# Reshaping a nanobody against an Agarivorans DUF4019 protein

The target is a DUF4019 domain-containing protein from Agarivorans: MKINKELKTEAVNEALAWLHLIDNSHYGKAYKATADYFRSQISLDELSKRITLVNQQVGETTRRTFKSANHICKVPNAPVGDYVVIEFELEAEYLQKVIETVTPVFENGHWKVCGYYVSAA

The starting binder is a 118-residue nanobody: EVQLVESGGGVVQPGGSLRLSCAASGFTLSKYIMAWYRQAAGIERELIASIFGASNTRYVDSVKGRFTISRDNSENTMYLQMNSLRAEDTGLYYCARITIFRPRSDYWGQGTLVTVSS

Co-folded model of the target and the binder:
């Protein structure tokens, strides 16, 4: 499927809204805002534990800067669909250069987050 | 393909030491949050230690001061030095690369068994 600039911008906005929930420890709301596939594979409790681990290693976000957004249709071990892999450069309390990767999928007319991880720059 | 292989488990007396290894392939271990988990019989796996970058290590209270997580980037290998072992440390030890998505693609090894008994 072709993803136009407007749809890609909507995906980035959804990723930012989701990250706002995570930054404020609103894990229940963040969990409900994820794709159905994701919720079938991981519990709220496990999501909370993994995000807490990330936060303990990285600390509070002081600056988040958009880096890239790339449309793909295939993600390993996930249904074929329309995914946008979004990278942010993160400056945080304990580390200054971290790459934050968030991946929305287009599900039933809406972007829903179905991927999150951090890596060193 | 991402793989993690744990080794170094064995039988040891209380107060003894073991060094566990986690050999990683298919990714650069130092770019990710890496962790050690342990699982006693009939209990969920518990996080015991994690490392990100050169100096960001974390431990649960029950192992702090006794266990040391470390990494050798040239060998793409993570270690867990376990000292002053106790019977309650008995269990299957796993290394993991921490991601929040791809839940079924969480990268765990097969585990290495540690038995602490007299």
């Amino acid at each position: 499927m072709k993803i136009n600039k407007e749809l890609k911008t909507e995906a980035v906005n959804e990723a930012l809204a989701w990250l706002h929930l995570i930054d404020n420890s609103h894990y229940g709301k963040a969990y409900k805002a994820t794709a159905d596939y994701f919720r079938s594979q991981i519990s709220l409790d496990e999501l909370s534990k993994r995000i807490t681990l990330v936060n303990q290693q990285v600390g509070e976000t002081t600056r988040r800067t958009f880096k890239s957004a790339n449309h793909i249709c295939k993600v390993p071990n996930a249904p074929v669909g329309d995914y946008v892999v979004i990278e942010f450069e993160l400056e945080a309390e304990y580390l200054q250069k971290v790459i934050e990767t968030v991946t929305p999928v287009f599900e039933n007319g809406h972007w829903k987050v179905c991927g999150y991880y951090v890596s060193a720059a | 393909e991402v793989q993690l292989v744990e080794s170094g488990g064995g039988v040891v007396q209380p107060g003894g030491s073991l060094r566990l290894s986690c050999a990683a392939s298919g990714f650069t271990l130092s770019k990710y949050i890496m962790a050690w988990y342990r699982q006693a019989a009939g209990i969920e796996r518990e996080l015991i230690a994690s490392i990100f970058g050169a100096s960001n290590t974390r431990y649960v209270d029950s192992v702090k001061g006794r266990f040391t997580i470390s990494r050798d980037n040239s060998e793409n290998t993570m270690y867990l030095q376990m000292n002053s072992l106790r019977a309650e440390d008995t269990g299957l030890y796993y290394c993991a690369r921490i991601t929040i998505f791809r839940p079924r693609s969480d990268y765990w090894g097969q585990g290495t068994l540690v038995t602490v008994s007299s």

The site has a helical side and a strand side. The target's helix around Arg50 to Val58 mixes hydrophobic residues, such as Leu53 and Val54, with the polar Gln56 and Gln57. Nearby, its strand from Val113 to Ala121 offers backbone hydrogen bonds and the rings of Tyr116 and Tyr117. The nanobody meets this surface mainly through its three binding loops, CDR1, CDR2 and CDR3.

Nothing here is measured: the structures are computed, and each outcome is inferred from how a prediction model rates the interface. Every mutant is built on the running best and compared with it. Numbering is sequential along each chain and follows no antibody scheme.

## S50F

What happens when a small CDR2 serine becomes phenylalanine?

Prediction: S50F scores far below the starting design. The binder's Ser50 hydrogen-bonds to the target's Gln57, whereas the mutant cannot be placed reliably on the target. Phenylalanine has no hydroxyl to make that bond, and its ring is probably too large for the space.

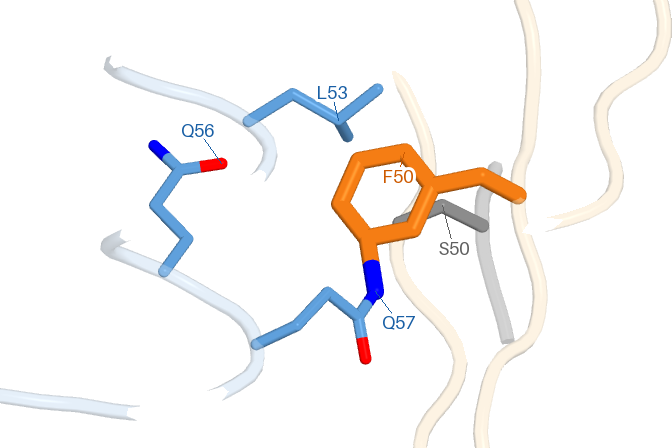
S50F beside the target's Leu53, Gln56 and Gln57, with the old side chain in gray, the new one in orange and target residues in blue. Only one of the repeated predictions is pictured each time, with dashes for its possible hydrogen bonds; the text goes by what most predictions agree on, which may be fewer bonds.

## R58Q and F101V

How do smaller side chains fare in CDR2 and CDR3?

Prediction: R58Q with F101V scores about level with the start and is not kept. The binder's Arg58 hydrogen-bonds to the backbone of the target's Gln56, while glutamine simply rests against that residue. The binder's Phe101 covers the target's Phe38, Val113, Cys114 and Gly115, of which valine reaches only Gly115. The large ring may be dispensable.

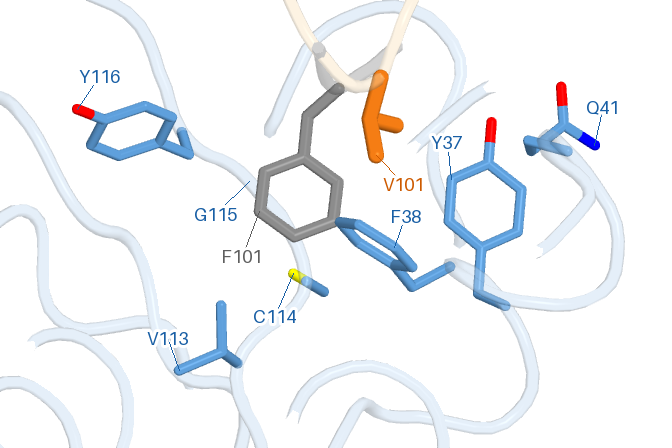
F101V among target residues including Phe38, Val113, Cys114 and Gly115.

## K31A and D106L

What if two charged residues turn nonpolar?

Prediction: K31A with D106L scores below the start. The binder's Ala31 keeps the backbone hydrogen bond to the target's Ala120. Its Leu106 leans on the target's Arg50, where aspartate had no steady contact. The binder also gains contacts with the target's Val98 and Tyr37, so the contacts do not explain the drop, and neither change can be singled out.

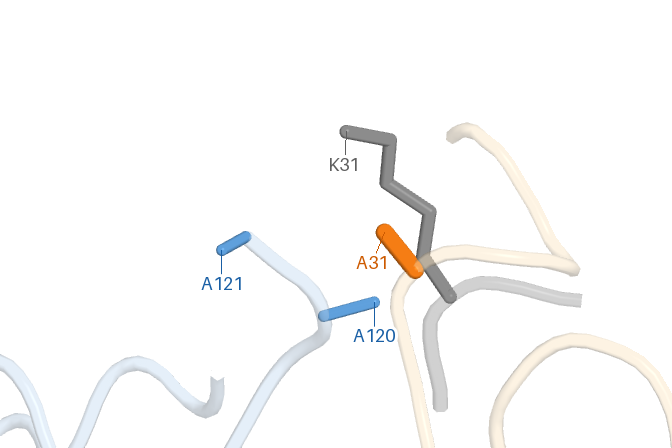
K31A next to the target's Ala120 and Ala121.

## F52H and P103A

What comes of a more polar ring in CDR2 and an alanine in CDR3?

Prediction: F52H with P103A lands far below the start. The binder's Phe52 lies across the target's Gln57, Val58, Leu95 and Val118 to Ala120, while its Pro103 has no steady partner. The mutant has no trustworthy bound arrangement. Histidine may suit this largely hydrophobic patch poorly, though losing proline could also loosen CDR3.

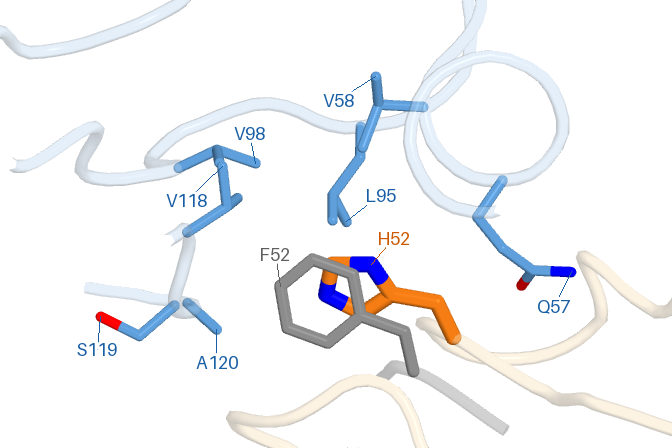
F52H with target residues including Gln57, Val58, Leu95 and Val118.

## Y32I and I98M

How does the interface respond to differently shaped hydrophobic side chains?

Prediction: Y32I with I98M scores below the start. The binder's Tyr32 sits against the target's Tyr117 and Ser119, and its Ile98 against the target's Leu53. The mutant's placement is too uncertain to read new contacts. Losing a flat ring could matter, as could trading a branched side chain for a flexible one.

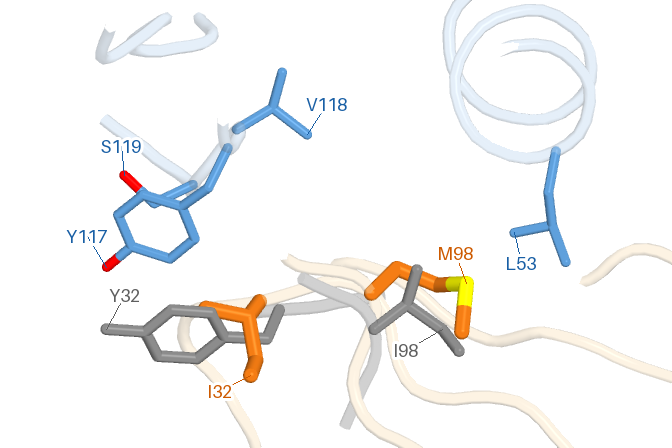
Y32I and I98M near the target's Leu53, Tyr117, Val118 and Ser119.

## K31Q

Does the charge at binder position 31 matter?

Prediction: K31Q scores about the same as the start, which remains the running best. The hydrogen bond to the target's Ala120 runs from backbone to backbone, so glutamine makes it just as lysine does. CDR3 picks up contacts with the target's Val75, Pro76 and Ala78, to no evident benefit.

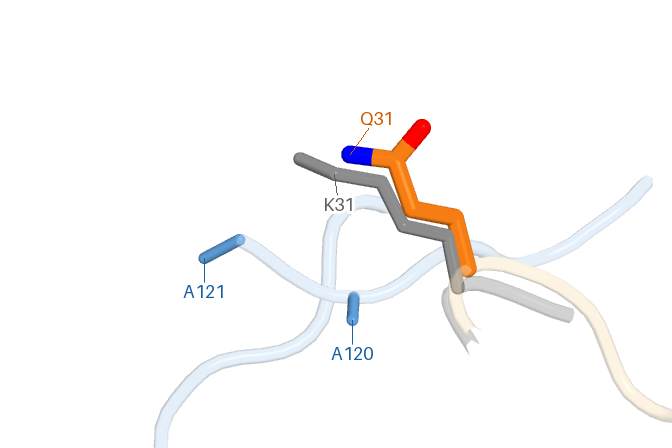
K31Q alongside the target's Ala120 and Ala121.

## F101I and P103V

What do two branched residues do in CDR3?

Prediction: F101I with P103V comes out roughly even with the start and is set aside. The binder's Ile101 touches the target's Trp18 and Cys114, giving up Phe38, Val113 and Gly115. Its Val103 meets the target's Val75, Cys114 and Gly115, where proline had no lasting contact. The gains and losses may offset each other.

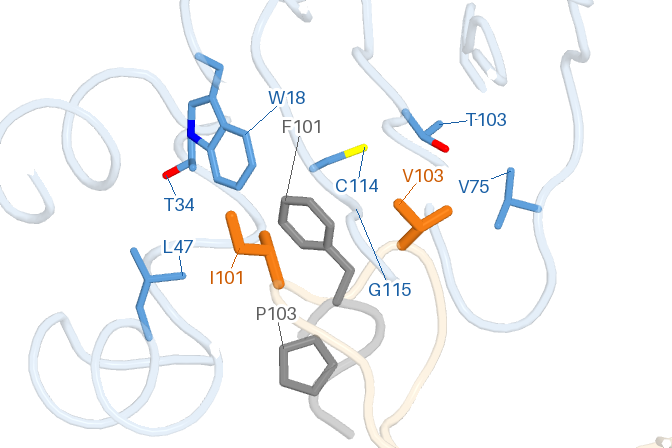
F101I and P103V amid target residues including Trp18, Val75, Cys114 and Gly115.

## I100V and R104G

What follows from trimming two CDR3 side chains?

Prediction: I100V with R104G scores far above the start and becomes the running best. Like isoleucine, the binder's Val100 nestles against the target's Arg50, Ile51 and Tyr116 and pairs with the Tyr116 backbone. It also takes over from the binder's Thr99 in making a backbone hydrogen bond to the target's Arg50. The binder's Gly104 only grazes the target's Tyr37, Pro76 and Asn77, and arginine had no steady contact.

Between these changes, the binder's Phe101 gains a backbone bond to the target's Tyr116 and contacts with its Tyr37 and Gln41. A smaller valine and a flexible glycine may let the loop settle along the target strand, but their shares cannot be separated.

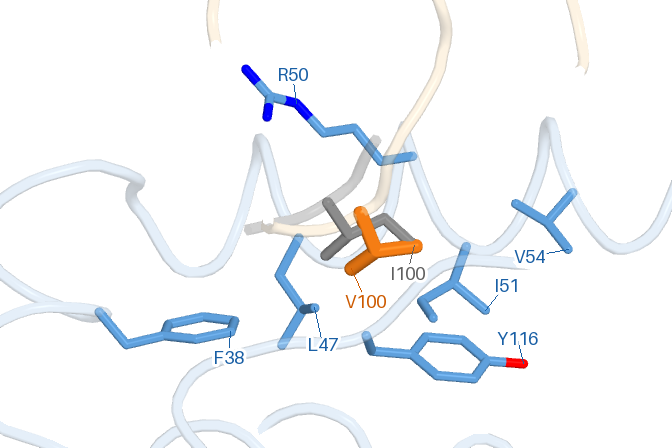
I100V surrounded by target residues including Arg50, Ile51 and Tyr116.

## R58Y and V100F

How do aromatic rings fare at binder positions 58 and 100?

Prediction: R58Y with V100F scores below the running best. The binder's Tyr58 touches the target's Gln56 without arginine's hydrogen bond. Its Phe100 reaches further, to the target's Phe38 and Leu47, but loses the backbone bond to Arg50. Meanwhile the binder's Phe101 leaves the target's Tyr37, Phe38 and Gln41, suggesting that the adjacent rings compete for room.

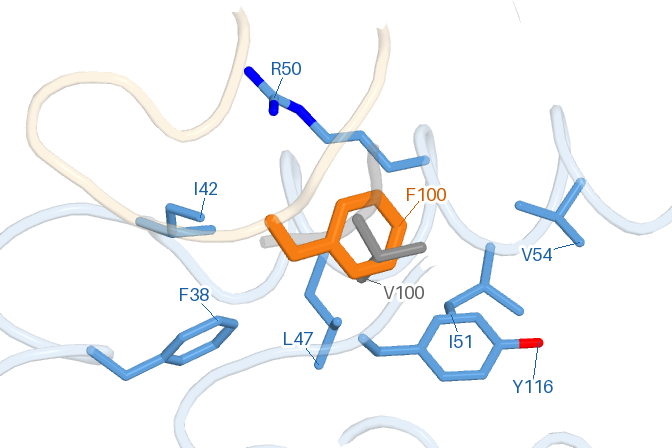
V100F with target residues including Phe38, Leu47, Arg50 and Tyr116.

## S30L and I33Y

What does extra bulk do in CDR1?

Prediction: S30L with I33Y falls far below the running best. Binder position 30 just brushes the target's Ala120 either way. The binder's Ile33 fits against the target's Val54, Gln57 and Val118, but tyrosine retains only Gln57, and the binder's Phe52 loses the target's Val58. Disturbed hydrophobic packing at position 33 is the likelier cause, though it is not tested alone.

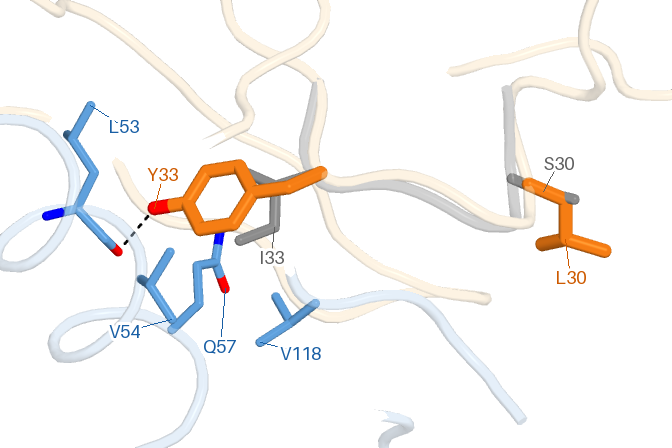
I33Y and S30L, shown with the target's Leu53, Val54, Gln57 and Val118.

## K31R and D106G

What if lysine becomes arginine while aspartate becomes glycine?

Prediction: K31R with D106G scores on a par with the running best and is not carried forward. The binder's Arg31 keeps its backbone pairing, while the side-chain hydrogen bond moves from the backbone of the target's Ala121 to that of Ala120. In the running best, the binder's Asp106 forms a salt bridge with the target's Arg50, which glycine removes. New CDR3 hydrogen bonds to the target's Tyr37 and Tyr117 may compensate.

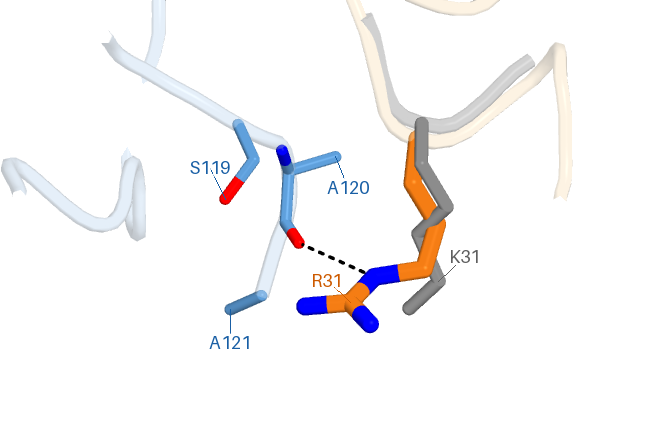
K31R near the target's Ser119, Ala120 and Ala121.

## K31R and D106E

And if the same arginine comes with glutamate?

Prediction: K31R with D106E leaves the score about unchanged, so the running best stands. The binder's Glu106 preserves the salt bridge to the target's Arg50, and its Arg31 bonds to the target's Ser119 as well as Ala120. Since glycine and glutamate fare alike, the bridge appears optional here.

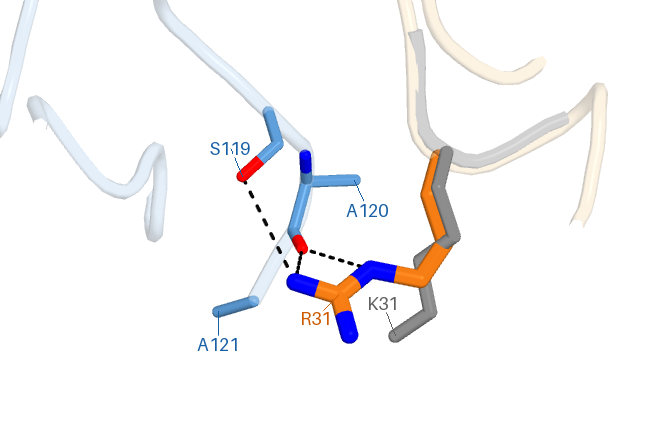
K31R beside the target's Ser119, Ala120 and Ala121.

## K31L and G104S

How does a CDR1 leucine combine with a CDR3 serine?

Prediction: K31L with G104S comes in below the running best. The binder's Leu31 keeps the backbone bond to the target's Ala120 but cannot make lysine's bond to Ala121. Its Ser104 settles against the target's Asn77, which glycine only skimmed. CDR3 contacts shift, with the binder's Phe101 trading the target's Tyr37 and Gln41 for Thr34 and Leu47. Either the lost polar group or the altered loop could be responsible.

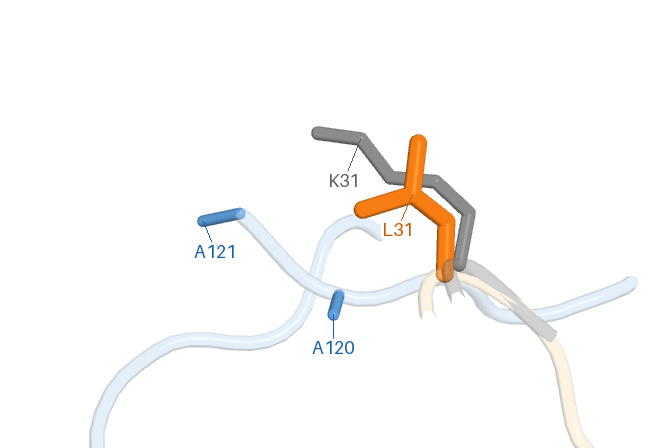
K31L by the target's Ala120 and Ala121.

## T99I

What happens when a CDR3 threonine becomes isoleucine?

Prediction: T99I scores above the running best and replaces it. Both binder residues lie against the target's Tyr117, but Ile99 also makes a backbone hydrogen bond to the target's Arg50. Elsewhere, the binder's Asn56 gains a bond to the target's Gln57, and its Pro103 meets the target's Tyr83. This change is made alone, so the credit is clear. Isoleucine keeps threonine's strand-friendly branching and probably offers the Tyr117 ring a better nonpolar surface.

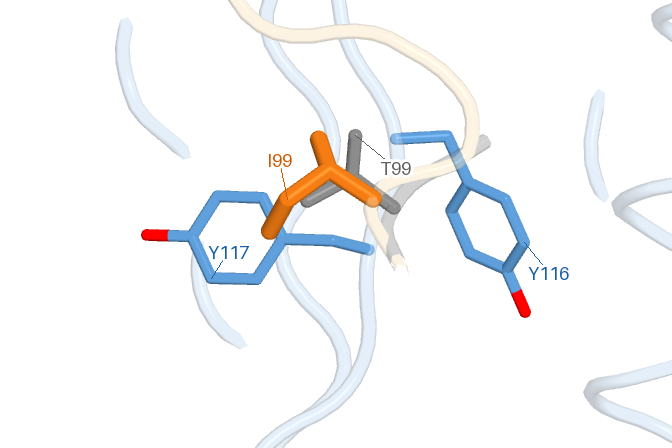
T99I next to the target's Tyr116 and Tyr117.

## Y32F

Does the hydroxyl of the binder's Tyr32 matter?

Prediction: Y32F scores about level with the running best and is not adopted. Phenylalanine stays against the target's Tyr117 and lets go of Ser119, so the hydroxyl seems to add little.

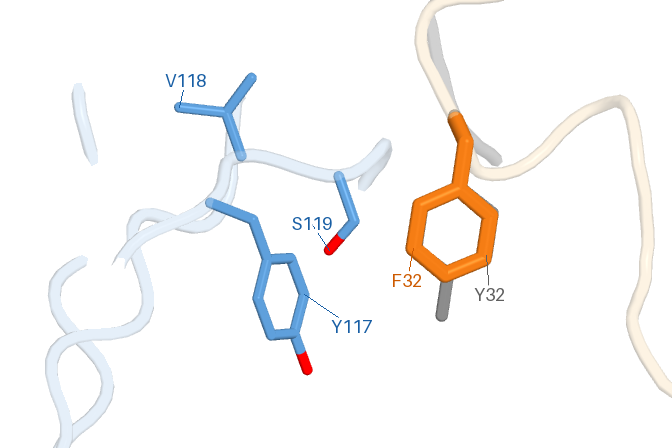
Y32F alongside the target's Tyr117, Val118 and Ser119.

## F52L and F101V

What if two phenylalanines give way to smaller hydrophobic residues?

Prediction: F52L with F101V scores above the running best, and both changes are kept. The binder's Leu52 retains the target's Gln57 and Leu95 but gives up Val58, Val98, Ser119 and Ala120. Its Val101 exchanges the target's Tyr37, Gln41 and Ile42 for Trp18 and Tyr116, while holding Phe38, Cys114, Gly115 and the backbone bond to Tyr116.

Valine favors extended backbones, which may suit this pairing. Earlier, alongside R58Q and before that bond appeared, F101V brought no gain, so the benefit may depend on the altered loop or come from F52L.

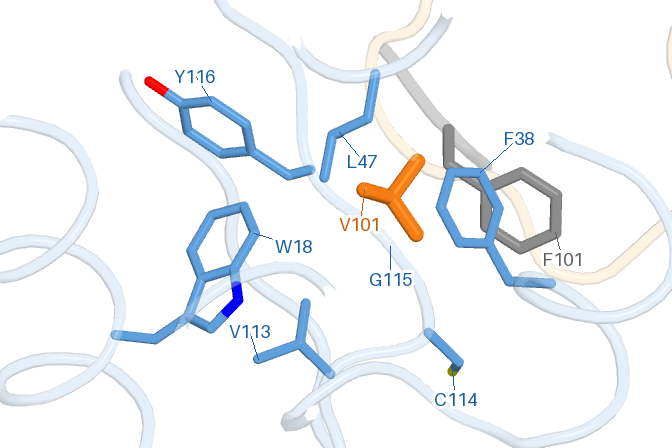
F101V among target residues including Trp18, Phe38, Cys114, Gly115 and Tyr116.

## The resulting design

The overall best carries F52L, T99I, I100V, F101V and R104G. It scores far above the start, and its interface is predicted with confidence.

Its sequence: EVQLVESGGGVVQPGGSLRLSCAASGFTLSKYIMAWYRQAAGIERELIASILGASNTRYVDSVKGRFTISRDNSENTMYLQMNSLRAEDTGLYYCARIIVVRPGSDYWGQGTLVTVSS

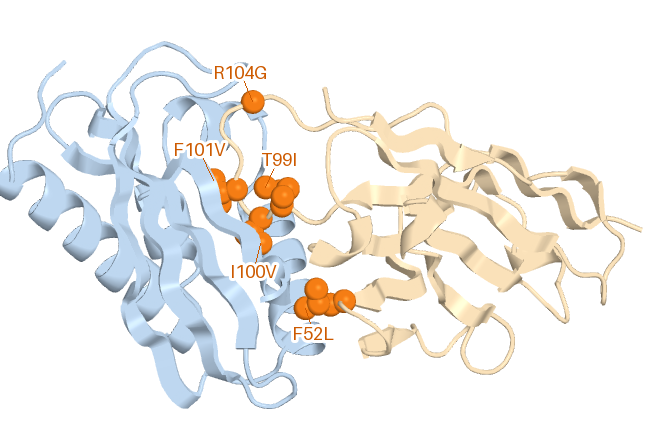
The whole final complex, with the target in pale blue, the binder in pale orange and side chains that differ from the start as orange spheres.

## What this target wants from a binder

The predictions favor compact, branched hydrophobic residues at binder positions 99 to 101. Their backbones hydrogen-bond to the target's Arg50 and Tyr116, while their side chains meet its Trp18, Phe38, Tyr116 and Tyr117. Glycine at binder position 104 accompanies this arrangement, though it is never tested alone.

Along the target's helix, the favored binder has a small polar Ser50 and an Asn56 bonding to the target's Gln57, with hydrophobic Ile33, Leu52 and Ile98 around them. In CDR1, position 31 pairs through its backbone and tolerates lysine, arginine or glutamine, while position 32 accepts tyrosine or phenylalanine.

The clearest change to avoid is phenylalanine at binder position 50. With less certainty, because they come in paired changes, the predictions also disfavor rings at 33 and 100, histidine at 52 and nonpolar residues at 31. Overall, predicted binding seems to depend more on backbone pairing and fit than on side-chain size.